The chemical problem at this site on ribonuclease H is a mixed surface. Lysine, arginine, glutamate and aspartate lie among hydrophobic side chains, mostly on helices, so a binder has to cover the greasy patches while accommodating charges of both signs. The binder here is an antibody Fv, numbered sequentially along each chain. Nothing has been measured: every structure and outcome comes from a prediction model.

Target sequence: MKKVSIYTDGACSGNPGDGGWGAILIYGNHEKEVSGFEKDTTNNRMELVAAINALKMLKEPCEVDLYSDSAYLVNGFLQNWVEKWKKNGWKTSNKEEVKNMELWQELDRLSNIHKIRWIKVKGHSDNEYNNRCDKLATDEIKKNSKK

Starting design, the first baseline: VH: EVQLQQSGAELVKPGASVKLSCTASGFTFTYSDIHWVKQRPEQGLEWIGRIIIRNGDTKYDPKFQGKATITADTSSNTAYLQLSSLTSEDTAVYYCARMSDFDYWGQGTTLTVSS VL: DIVLTQSQKFMSTSVGDRVSVTCKASQNVNFFLAWYQQKPGQSPKALIYSVSIRHSGVPDRFTGSGSGTDFTLTISNVQSEDLAEYFCQQFNIDLYTFGGGTKLEIK

Computed backbone of the complex, before any changes:
């Protein structure tokens, strides 16, 4: 399996509001940046979308170190939220549908194609790649807002 | 080389069931998902559903819920599509394809449902 | 369901021409749009994935473009072997769907 490092970040100008996402995929000496924009979204949604879109760029099954500053995204796997939701029919403790259920289901699918390690990083730190993903996301908002 | 080899043409009567097969080679089957697609000349291509091979999880288009059952056998690298309670509307060519971007397709299996 | 609309069901062109096949999604599909070629009597063949990335062995004259909801497959320097039906497909988050197809005829 190829080993790939992926950095992702999401941003939103409100909650809800205009959102952006960014990712950097690293394989050996090669880097690829991808980013996008979404109207009427949330920060948590953009964090999930960033990871999904980055993982879907992979052409074959990979061993992936995925770095994110989103506790929401990372805890879905490190705290076994997704596993618990699959067992209970995707319901919260209040018997309401899990927010962003369709995005979590896609992340579960991707985690069964690739071997993913979910790695929490500090936001707004000295991590150059995380900072670059933040800029990709916020630049998408600037470029596409009020169009 | 990646290949998806599908089973041969079927001629079946209304009300019967049929099981179509798709045998994979040239890639690691357990690190994939397999999709099934129906094609009729006037209806185009319709996604039926897919199976995640590693854990057996399936997802179906609501139009095929109850009609189609997708399974897999990792020991033979084969995915299956079972269609039940066949009607003339099930007459079609059925394809398997791998991964969400359908980068490789099987050759298709023609199913004819006729009295 | 995300509906993909290929507004032109039939297109006619000549060898050497440039033709564009369009696909409009009812919702944002991000980068998760693919194009397939189906020649008469054959199974579909992957041309383009992730909007603009050519599959191995696909000639450079096939290019994909677009974003969000509006996508285009462009065939430059059309050849007689490009006689086929062309489908777009979205593989975004939920249920996958196909465009209705565009049959390209070569005069």
């Amino acid at each position: 399996m190829k080993k790939v490092s992926i950095y992702t970040d999401g941003a939103c100008s409100g909650n809800p509001g205009d959102g952006g996402w960014g990712a950097i995929l690293i394989y050996g000496n090669h880097e690829k940046e991808v980013s996008g924009f979404e109207k009427d979204t949330t920060n948590n949604r953009m964090e999930l979308v960033a990871a999904i879109n980055a993982l879907k760029m992979l052409k074959e099954p990979c061993e992936v170190d995925l770095y994110s500053d989103s506790a929401y995204l990372v805890n879905g796997f490190l705290q076994n939220w997704v596993e618990k939701w699959k067992k209970n029919g995707w319901k919260t403790s209040n018997k309401e549908e899990v927010k962003n259920m369709e995005l979590w289901q896609e992340l579960d699918r991707l985690s069964n194609i690739h071997k993913i390690r979910w790695i929490k990083v500090k936001g707004h730190s000295d991590n150059e790649y995380n900072n670059r993903c933040d800029k990709l996301a916020t630049d998408e908002i600037k470029k596409n807002s009020k169009k | 080389e990646v290949q998806l080899q599908q089973s041969g043409a079927e001629l079946v009567k209304p009300g019967a069931s049929v099981k179509l097969s798709c045998t994979a080679s040239g890639f690691t089957f357990t690190y994939s998902d397999i999709h099934w697609v129906k094609q009729r000349p006037e209806q185009g291509l319709e996604w039926i559903g897919r199976i995640i091979i590693r854990n057996g999880d399936t997802k179906y288009d609501p139009k095929f819920q109850g009609k189609a059952t997708i399974t897999a056998d990792t020991s033979s690298n084969t995915a299956y599509l079972q269609l039940s309670s066949l009607t003339s509307e099930d007459t079609a060519v059925y394809y398997c394809a791998r991964m969400s971007d359908f980068d490789y397709w099987g050759q298709g299996t023609t199913l004819t449902v006729s009295s | 369901d995300i509906v993909l609309t290929q507004s032109q069901k039939f297109m006619s062109t000549s060898v050497g021409d440039r033709v564009s096949v369009t696909c409009k999604a009812s919702q944002n599909v991000n980068f998760f749009l693919a194009w397939y070629q189906q020649k008469p009597g054959q199974s579909p063949k992957a041309l383009i994935y992730s909007v603009s990335i050519r599959h191995s062995g696909v000639p450079d004259r096939f290019t994909g473009s677009g974003s969000g909801t509006d996508f285009t497959l462009t065939i430059s320097n059309v050849q007689s072997e490009d006689l086929a039906e062309y489908f777009c497909q979205q593989f975004n988050i939920d249920l996958y769907t196909f465009g209705g197809g565009t049959k390209l005829e070569i005069k």

The mutant with heavy-chain R50N and light-chain I93M probably binds far less strongly. In the baseline, heavy-chain Arg50 only grazes target Arg109, while light-chain Ile93 rests against target Ile52, Glu102, Leu103 and Glu106. The model cannot place the mutant with confidence, so there are no new contacts to interpret, and either change could be responsible.

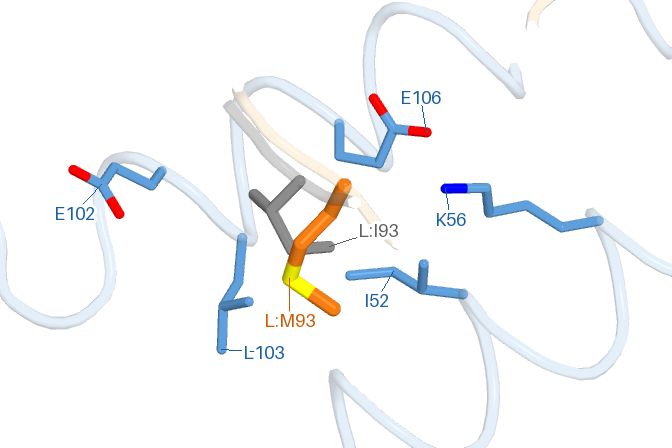
Light-chain I93M near target Ile52, Glu102, Leu103 and Glu106, with the old side chain in gray, the new one in orange and target residues in blue. Throughout, dashed lines are the polar contacts of just the one model drawn; some don't hold up in repeat predictions, and the text doesn't count them.

With heavy-chain I52V, predicted affinity for the target increases. Valine keeps the contact that isoleucine makes with target Arg109, and heavy-chain Asn55 now reaches target Asn112. The shorter side chain may let CDR-H2 settle closer to the helix. This mutant becomes the baseline.

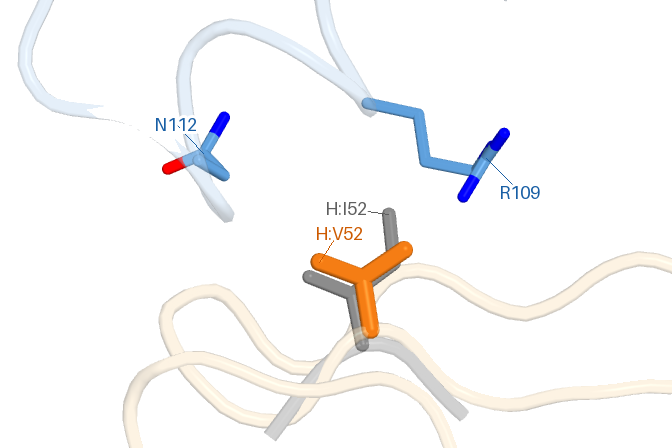
Heavy-chain I52V with target Arg109 and Asn112.

Light-chain Y49F is predicted to be strongly affinity-reducing. Framework residue Tyr49 lies against target Lys59, and with phenylalanine no reliable binding mode emerges. Only a hydroxyl is removed, and the baseline shows no hydrogen bond from it to the target, so the contacts do not explain a loss this large.

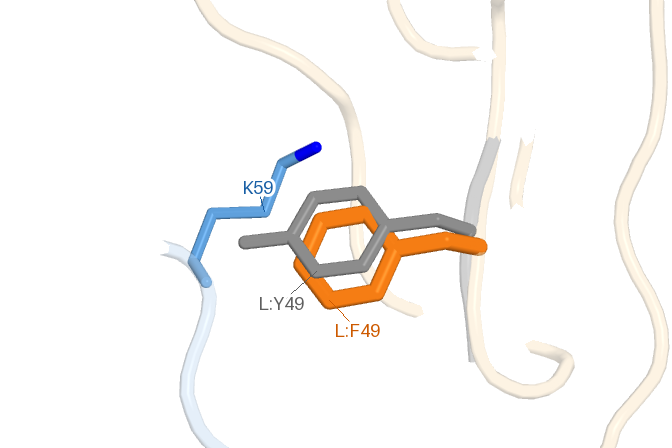
Light-chain Y49F laid onto the baseline pose, beside target Lys59.

As far as modelled binding goes, heavy-chain V52I with light-chain I93D is highly detrimental. The baseline contacts, heavy-chain Val52 with target Arg109 and light-chain Ile93 with target Ile52 and Leu103, give way to an uncertain placement. Since V52I restores the original residue, this mutant is simply the starting design plus I93D, which points to the aspartate. A carboxylate is plausibly a poor fit for a hydrophobic patch bordered by target Glu102 and Glu106.

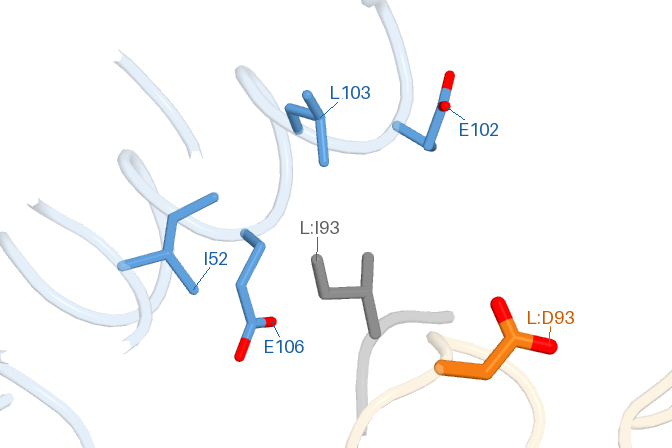
Light-chain I93D laid onto the baseline pose, among target Ile52, Glu102, Leu103 and Glu106.

Set against the baseline, the computed affinity of the mutant with heavy-chain D103Q and light-chain N92E comes out far behind. Heavy-chain Asp103 forms a salt bridge with target Lys59, and light-chain Asn92 has a backbone hydrogen bond with target Lys56. The mutant cannot be positioned reliably. Neutral glutamine cannot preserve the salt bridge, a possible cause, although the two changes are not separated.

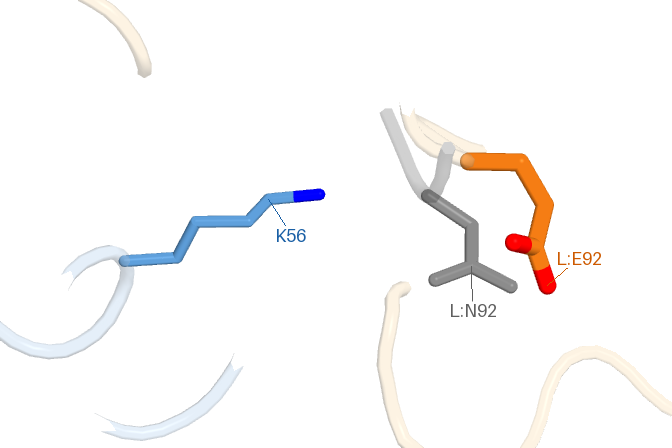
Light-chain N92E laid onto the baseline pose, next to target Lys56.

Heavy-chain Y31E with heavy-chain D57R is predicted to be much weaker than the baseline. Tyr31 touches target Met1 and Pro61, whereas glutamate keeps only Pro61. Asp57, though close to target Asp108, forms a salt bridge with target Lys86; arginine instead brings a positive charge up against that lysine. Lost hydrophobic contact and repulsion may both contribute, and a new hydrogen bond from heavy-chain Arg54 to the backbone of target Asn112 does not compensate.

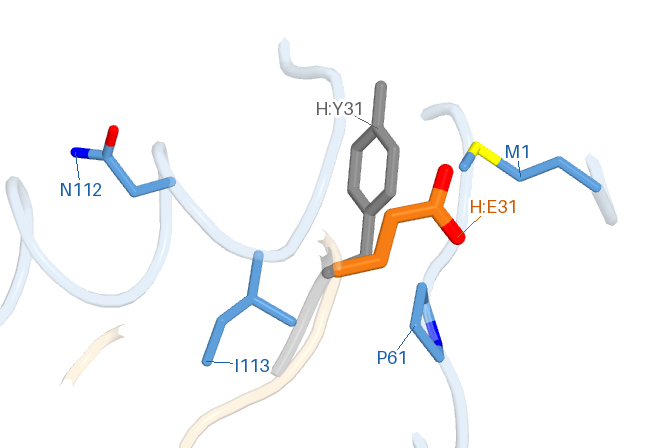
Heavy-chain Y31E with target Met1, Pro61, Asn112 and Ile113.

The mutant with heavy-chain R54Y and heavy-chain D57T probably binds much less strongly. It replaces the arginine that leans on target Asn112 and the aspartate that pairs with target Lys86, and the model finds no dependable arrangement for it. Removing both charges from CDR-H2 may be costly, but the share of each is unknown.

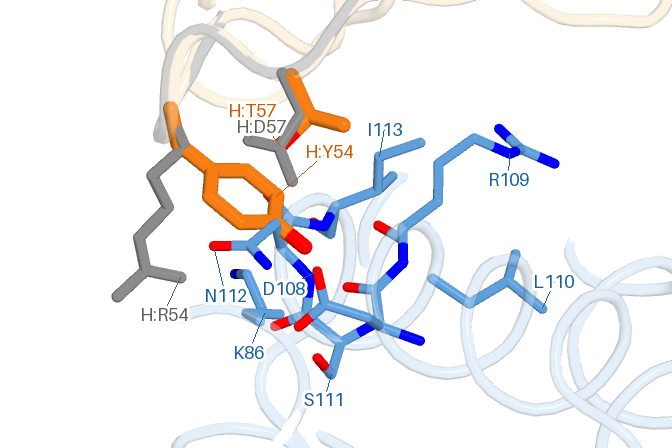
Heavy-chain R54Y and D57T laid onto the baseline pose, near target Lys86, Asp108, Arg109 and Asn112.

With heavy-chain Y31P and light-chain F31L, computed affinity rises. Proline gives up the tyrosine's contact with target Met1, keeps Pro61 and adds Ile113. Leucine touches target Trp21 and Val34, as phenylalanine does. Elsewhere, heavy-chain Arg54 hydrogen-bonds to the backbone of target Asn112, light-chain Asn28 does the same with target Phe37, and light-chain Ser50 meets target Met57, while heavy-chain Asn55 leaves target Asn112. Compact nonpolar side chains may allow a closer fit, though neither change is tested alone. Both carry forward into the baseline.

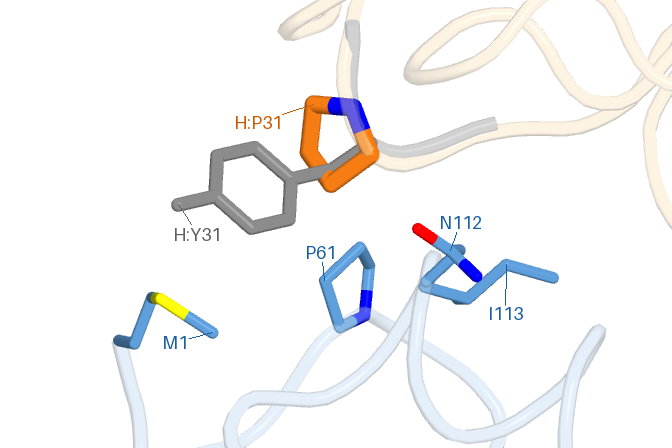
Heavy-chain Y31P with target Met1, Pro61, Asn112 and Ile113.

The prediction marks light-chain N92R with light-chain I93S as affinity-reducing. Arginine retains the backbone hydrogen bond with target Lys56 and adds a salt bridge to target Glu38. Serine, however, holds no lasting contact where isoleucine touches target Glu102 and Leu103, and heavy-chain Asp57 loses its salt bridge to target Lys86. A new ion pair evidently does not guarantee a gain, perhaps because it cannot repay these losses.

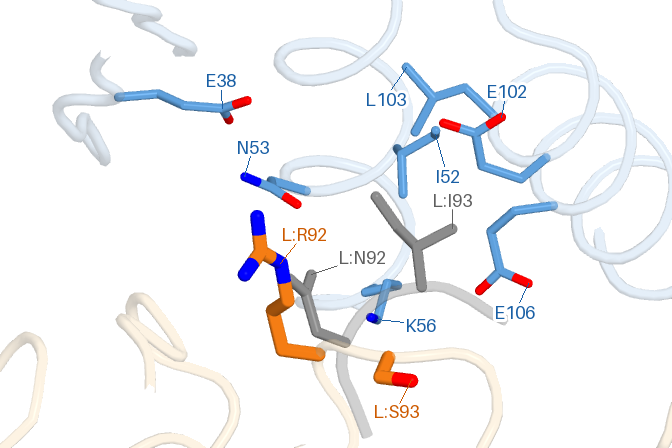
Light-chain N92R and I93S with target Glu38, Lys56, Glu102 and Leu103.

For predicted binding, heavy-chain D101F with light-chain L31Y is very detrimental. Heavy-chain Asp101 forms a salt bridge with target Lys59, which phenylalanine can only lie against. Light-chain Tyr31 keeps the leucine's contacts with target Trp21 and Val34 and adds Met57. The binder also shifts on the target, separating heavy-chain Asp57 from target Lys86 and heavy-chain Met99 from target Ile113. The lost charge, the added bulk or both could drive that movement.

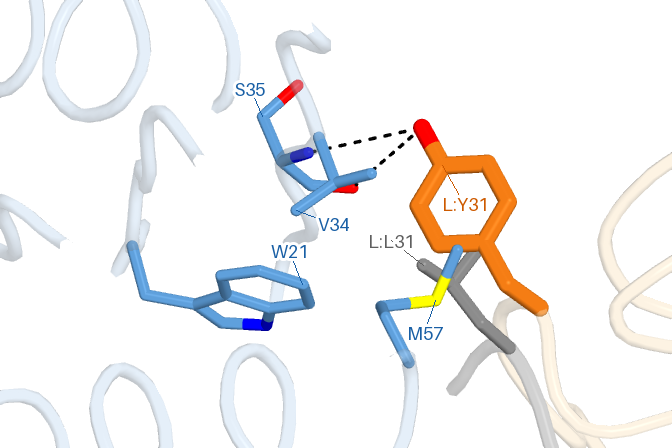
Light-chain L31Y with target Trp21, Val34, Ser35 and Met57.

The modelled affinity of the mutant with light-chain Y49W and light-chain F91Y comes out ahead of the baseline. Tryptophan keeps the tyrosine's contact with target Lys59 and extends to Met57, which light-chain Leu31 now touches too. Tyr91, like the phenylalanine it replaces, lies along target Lys56 and keeps a backbone hydrogen bond with it. Fuller coverage of the methionine is a plausible explanation, but the gain belongs to the pair. Both changes join the baseline.

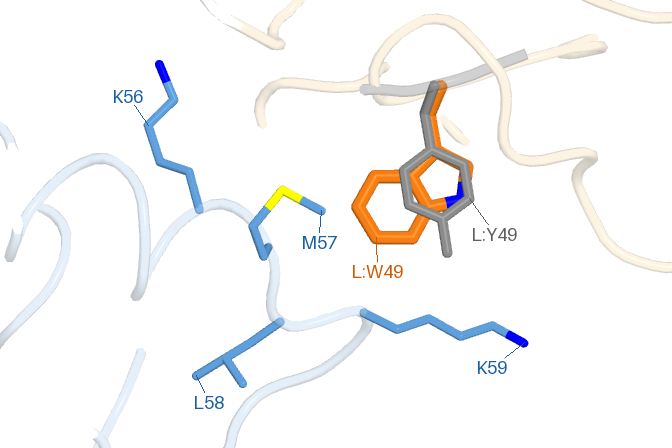
Light-chain Y49W with target Lys56, Met57, Leu58 and Lys59.

Light-chain W49Q with light-chain I93M is computed to be weaker than the baseline. Glutamine loses target Met57 and only brushes Lys59, while methionine touches target Glu102 just as isoleucine does. Light-chain Phe32 picks up target Met57, but light-chain Ser50 loses it, and light-chain Tyr91 no longer rests on target Lys56. The contacts suggest that the missing indole ring matters, without excluding a cost from the methionine.

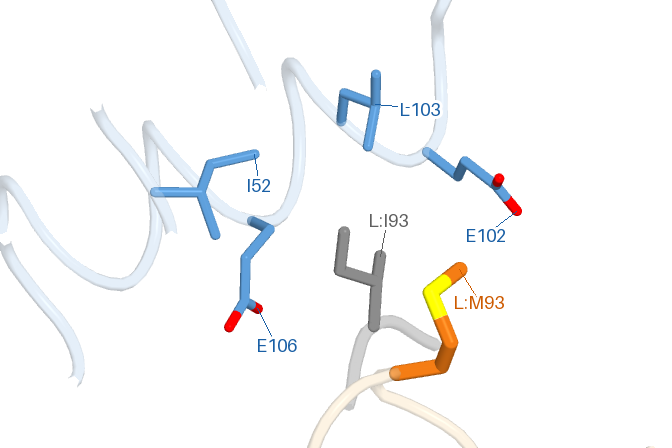
Light-chain I93M with target Ile52, Glu102, Leu103 and Glu106.

The mutant with heavy-chain D57N and light-chain N92D probably binds about as strongly as the baseline, which stays unchanged. By this stage heavy-chain Asp57 shows no salt bridge to target Lys86 and sits near the like-charged target Asp108; asparagine removes that repulsion but makes little contact. Light-chain Asp92 retains the hydrogen bond with target Lys56, as expected for a bond involving backbone. Both changes may be harmless, or their effects may cancel.

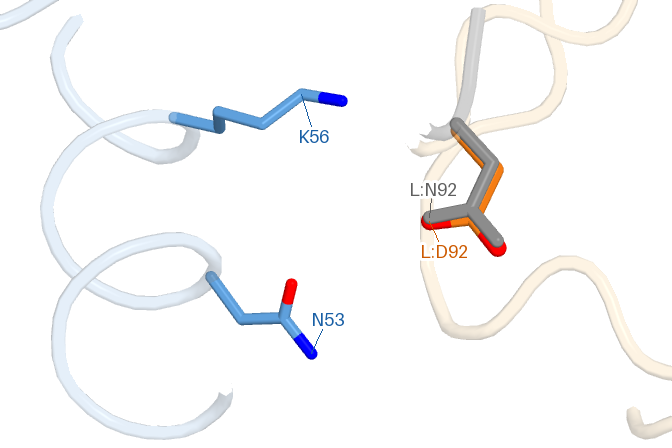
Light-chain N92D with target Asn53 and Lys56.

With light-chain S50M and light-chain Y91M, predicted affinity decreases. Met50 keeps the serine's contact with target Met57 and adds Lys56. Met91 retains the backbone hydrogen bond but loses the ring's packing along that lysine. Light-chain Leu31 also leaves target Met57, and light-chain Asn92 loses its hydrogen bond with target Lys56. Crowding at position 50, loss of the flat ring at 91, or both may loosen this region.

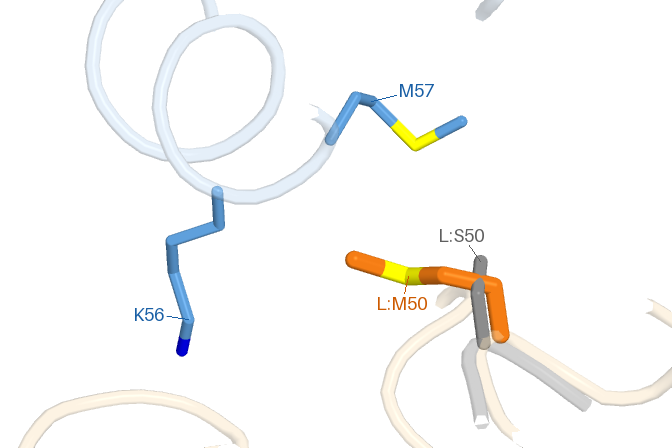
Light-chain S50M with target Lys56 and Met57.

The best design overall carries heavy-chain Y31P and I52V with light-chain F31L, Y49W and F91Y. Its modelled interface is confident, and it is predicted to bind far better than the starting design.

Final design: VH: EVQLQQSGAELVKPGASVKLSCTASGFTFTPSDIHWVKQRPEQGLEWIGRIVIRNGDTKYDPKFQGKATITADTSSNTAYLQLSSLTSEDTAVYYCARMSDFDYWGQGTTLTVSS VL: DIVLTQSQKFMSTSVGDRVSVTCKASQNVNLFLAWYQQKPGQSPKALIWSVSIRHSGVPDRFTGSGSGTDFTLTISNVQSEDLAEYFCQQYNIDLYTFGGGTKLEIK

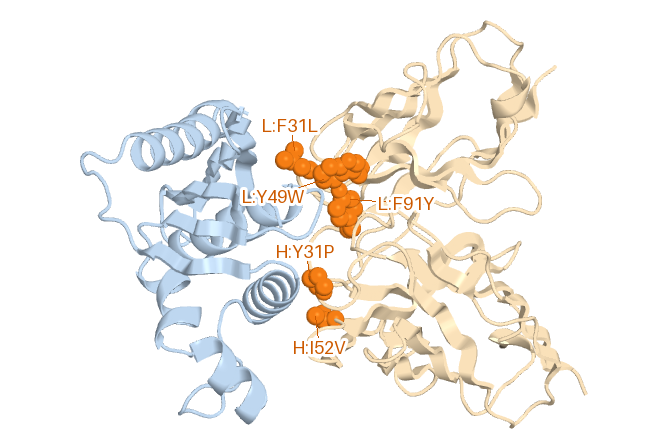
The whole final complex, with the target in pale blue, the binder in pale orange and the side chains that differ from the start as orange spheres.

Taken together, the predictions favor a light chain that covers target Lys56, Met57 and Lys59, with tryptophan at 49, aromatic rings at 32 and 91, a small residue at 50, and backbone hydrogen bonds involving 91 and 92. They also favor leucine at light-chain 31, facing target Val34 and Met57, and isoleucine at 93, beside target Glu102. On the heavy chain they favor compact nonpolar residues: Pro31 against target Pro61 and Ile113, and Val52 against target Arg109. Heavy-chain Asp33 pairs with that arginine, Arg54 binds the backbone of target Asn112, and Met99 covers target Ile113, though these three are never changed alone.

The predictions argue against phenylalanine at light-chain 49 and aspartate at light-chain 93. With less certainty, because the changes come in pairs, they discourage removing heavy-chain Asp101 or Asp103 from target Lys59, replacing heavy-chain Arg50 or Arg54, putting a positive charge at heavy-chain 57 near target Lys86, and trading hydrophobic contacts for polar side chains.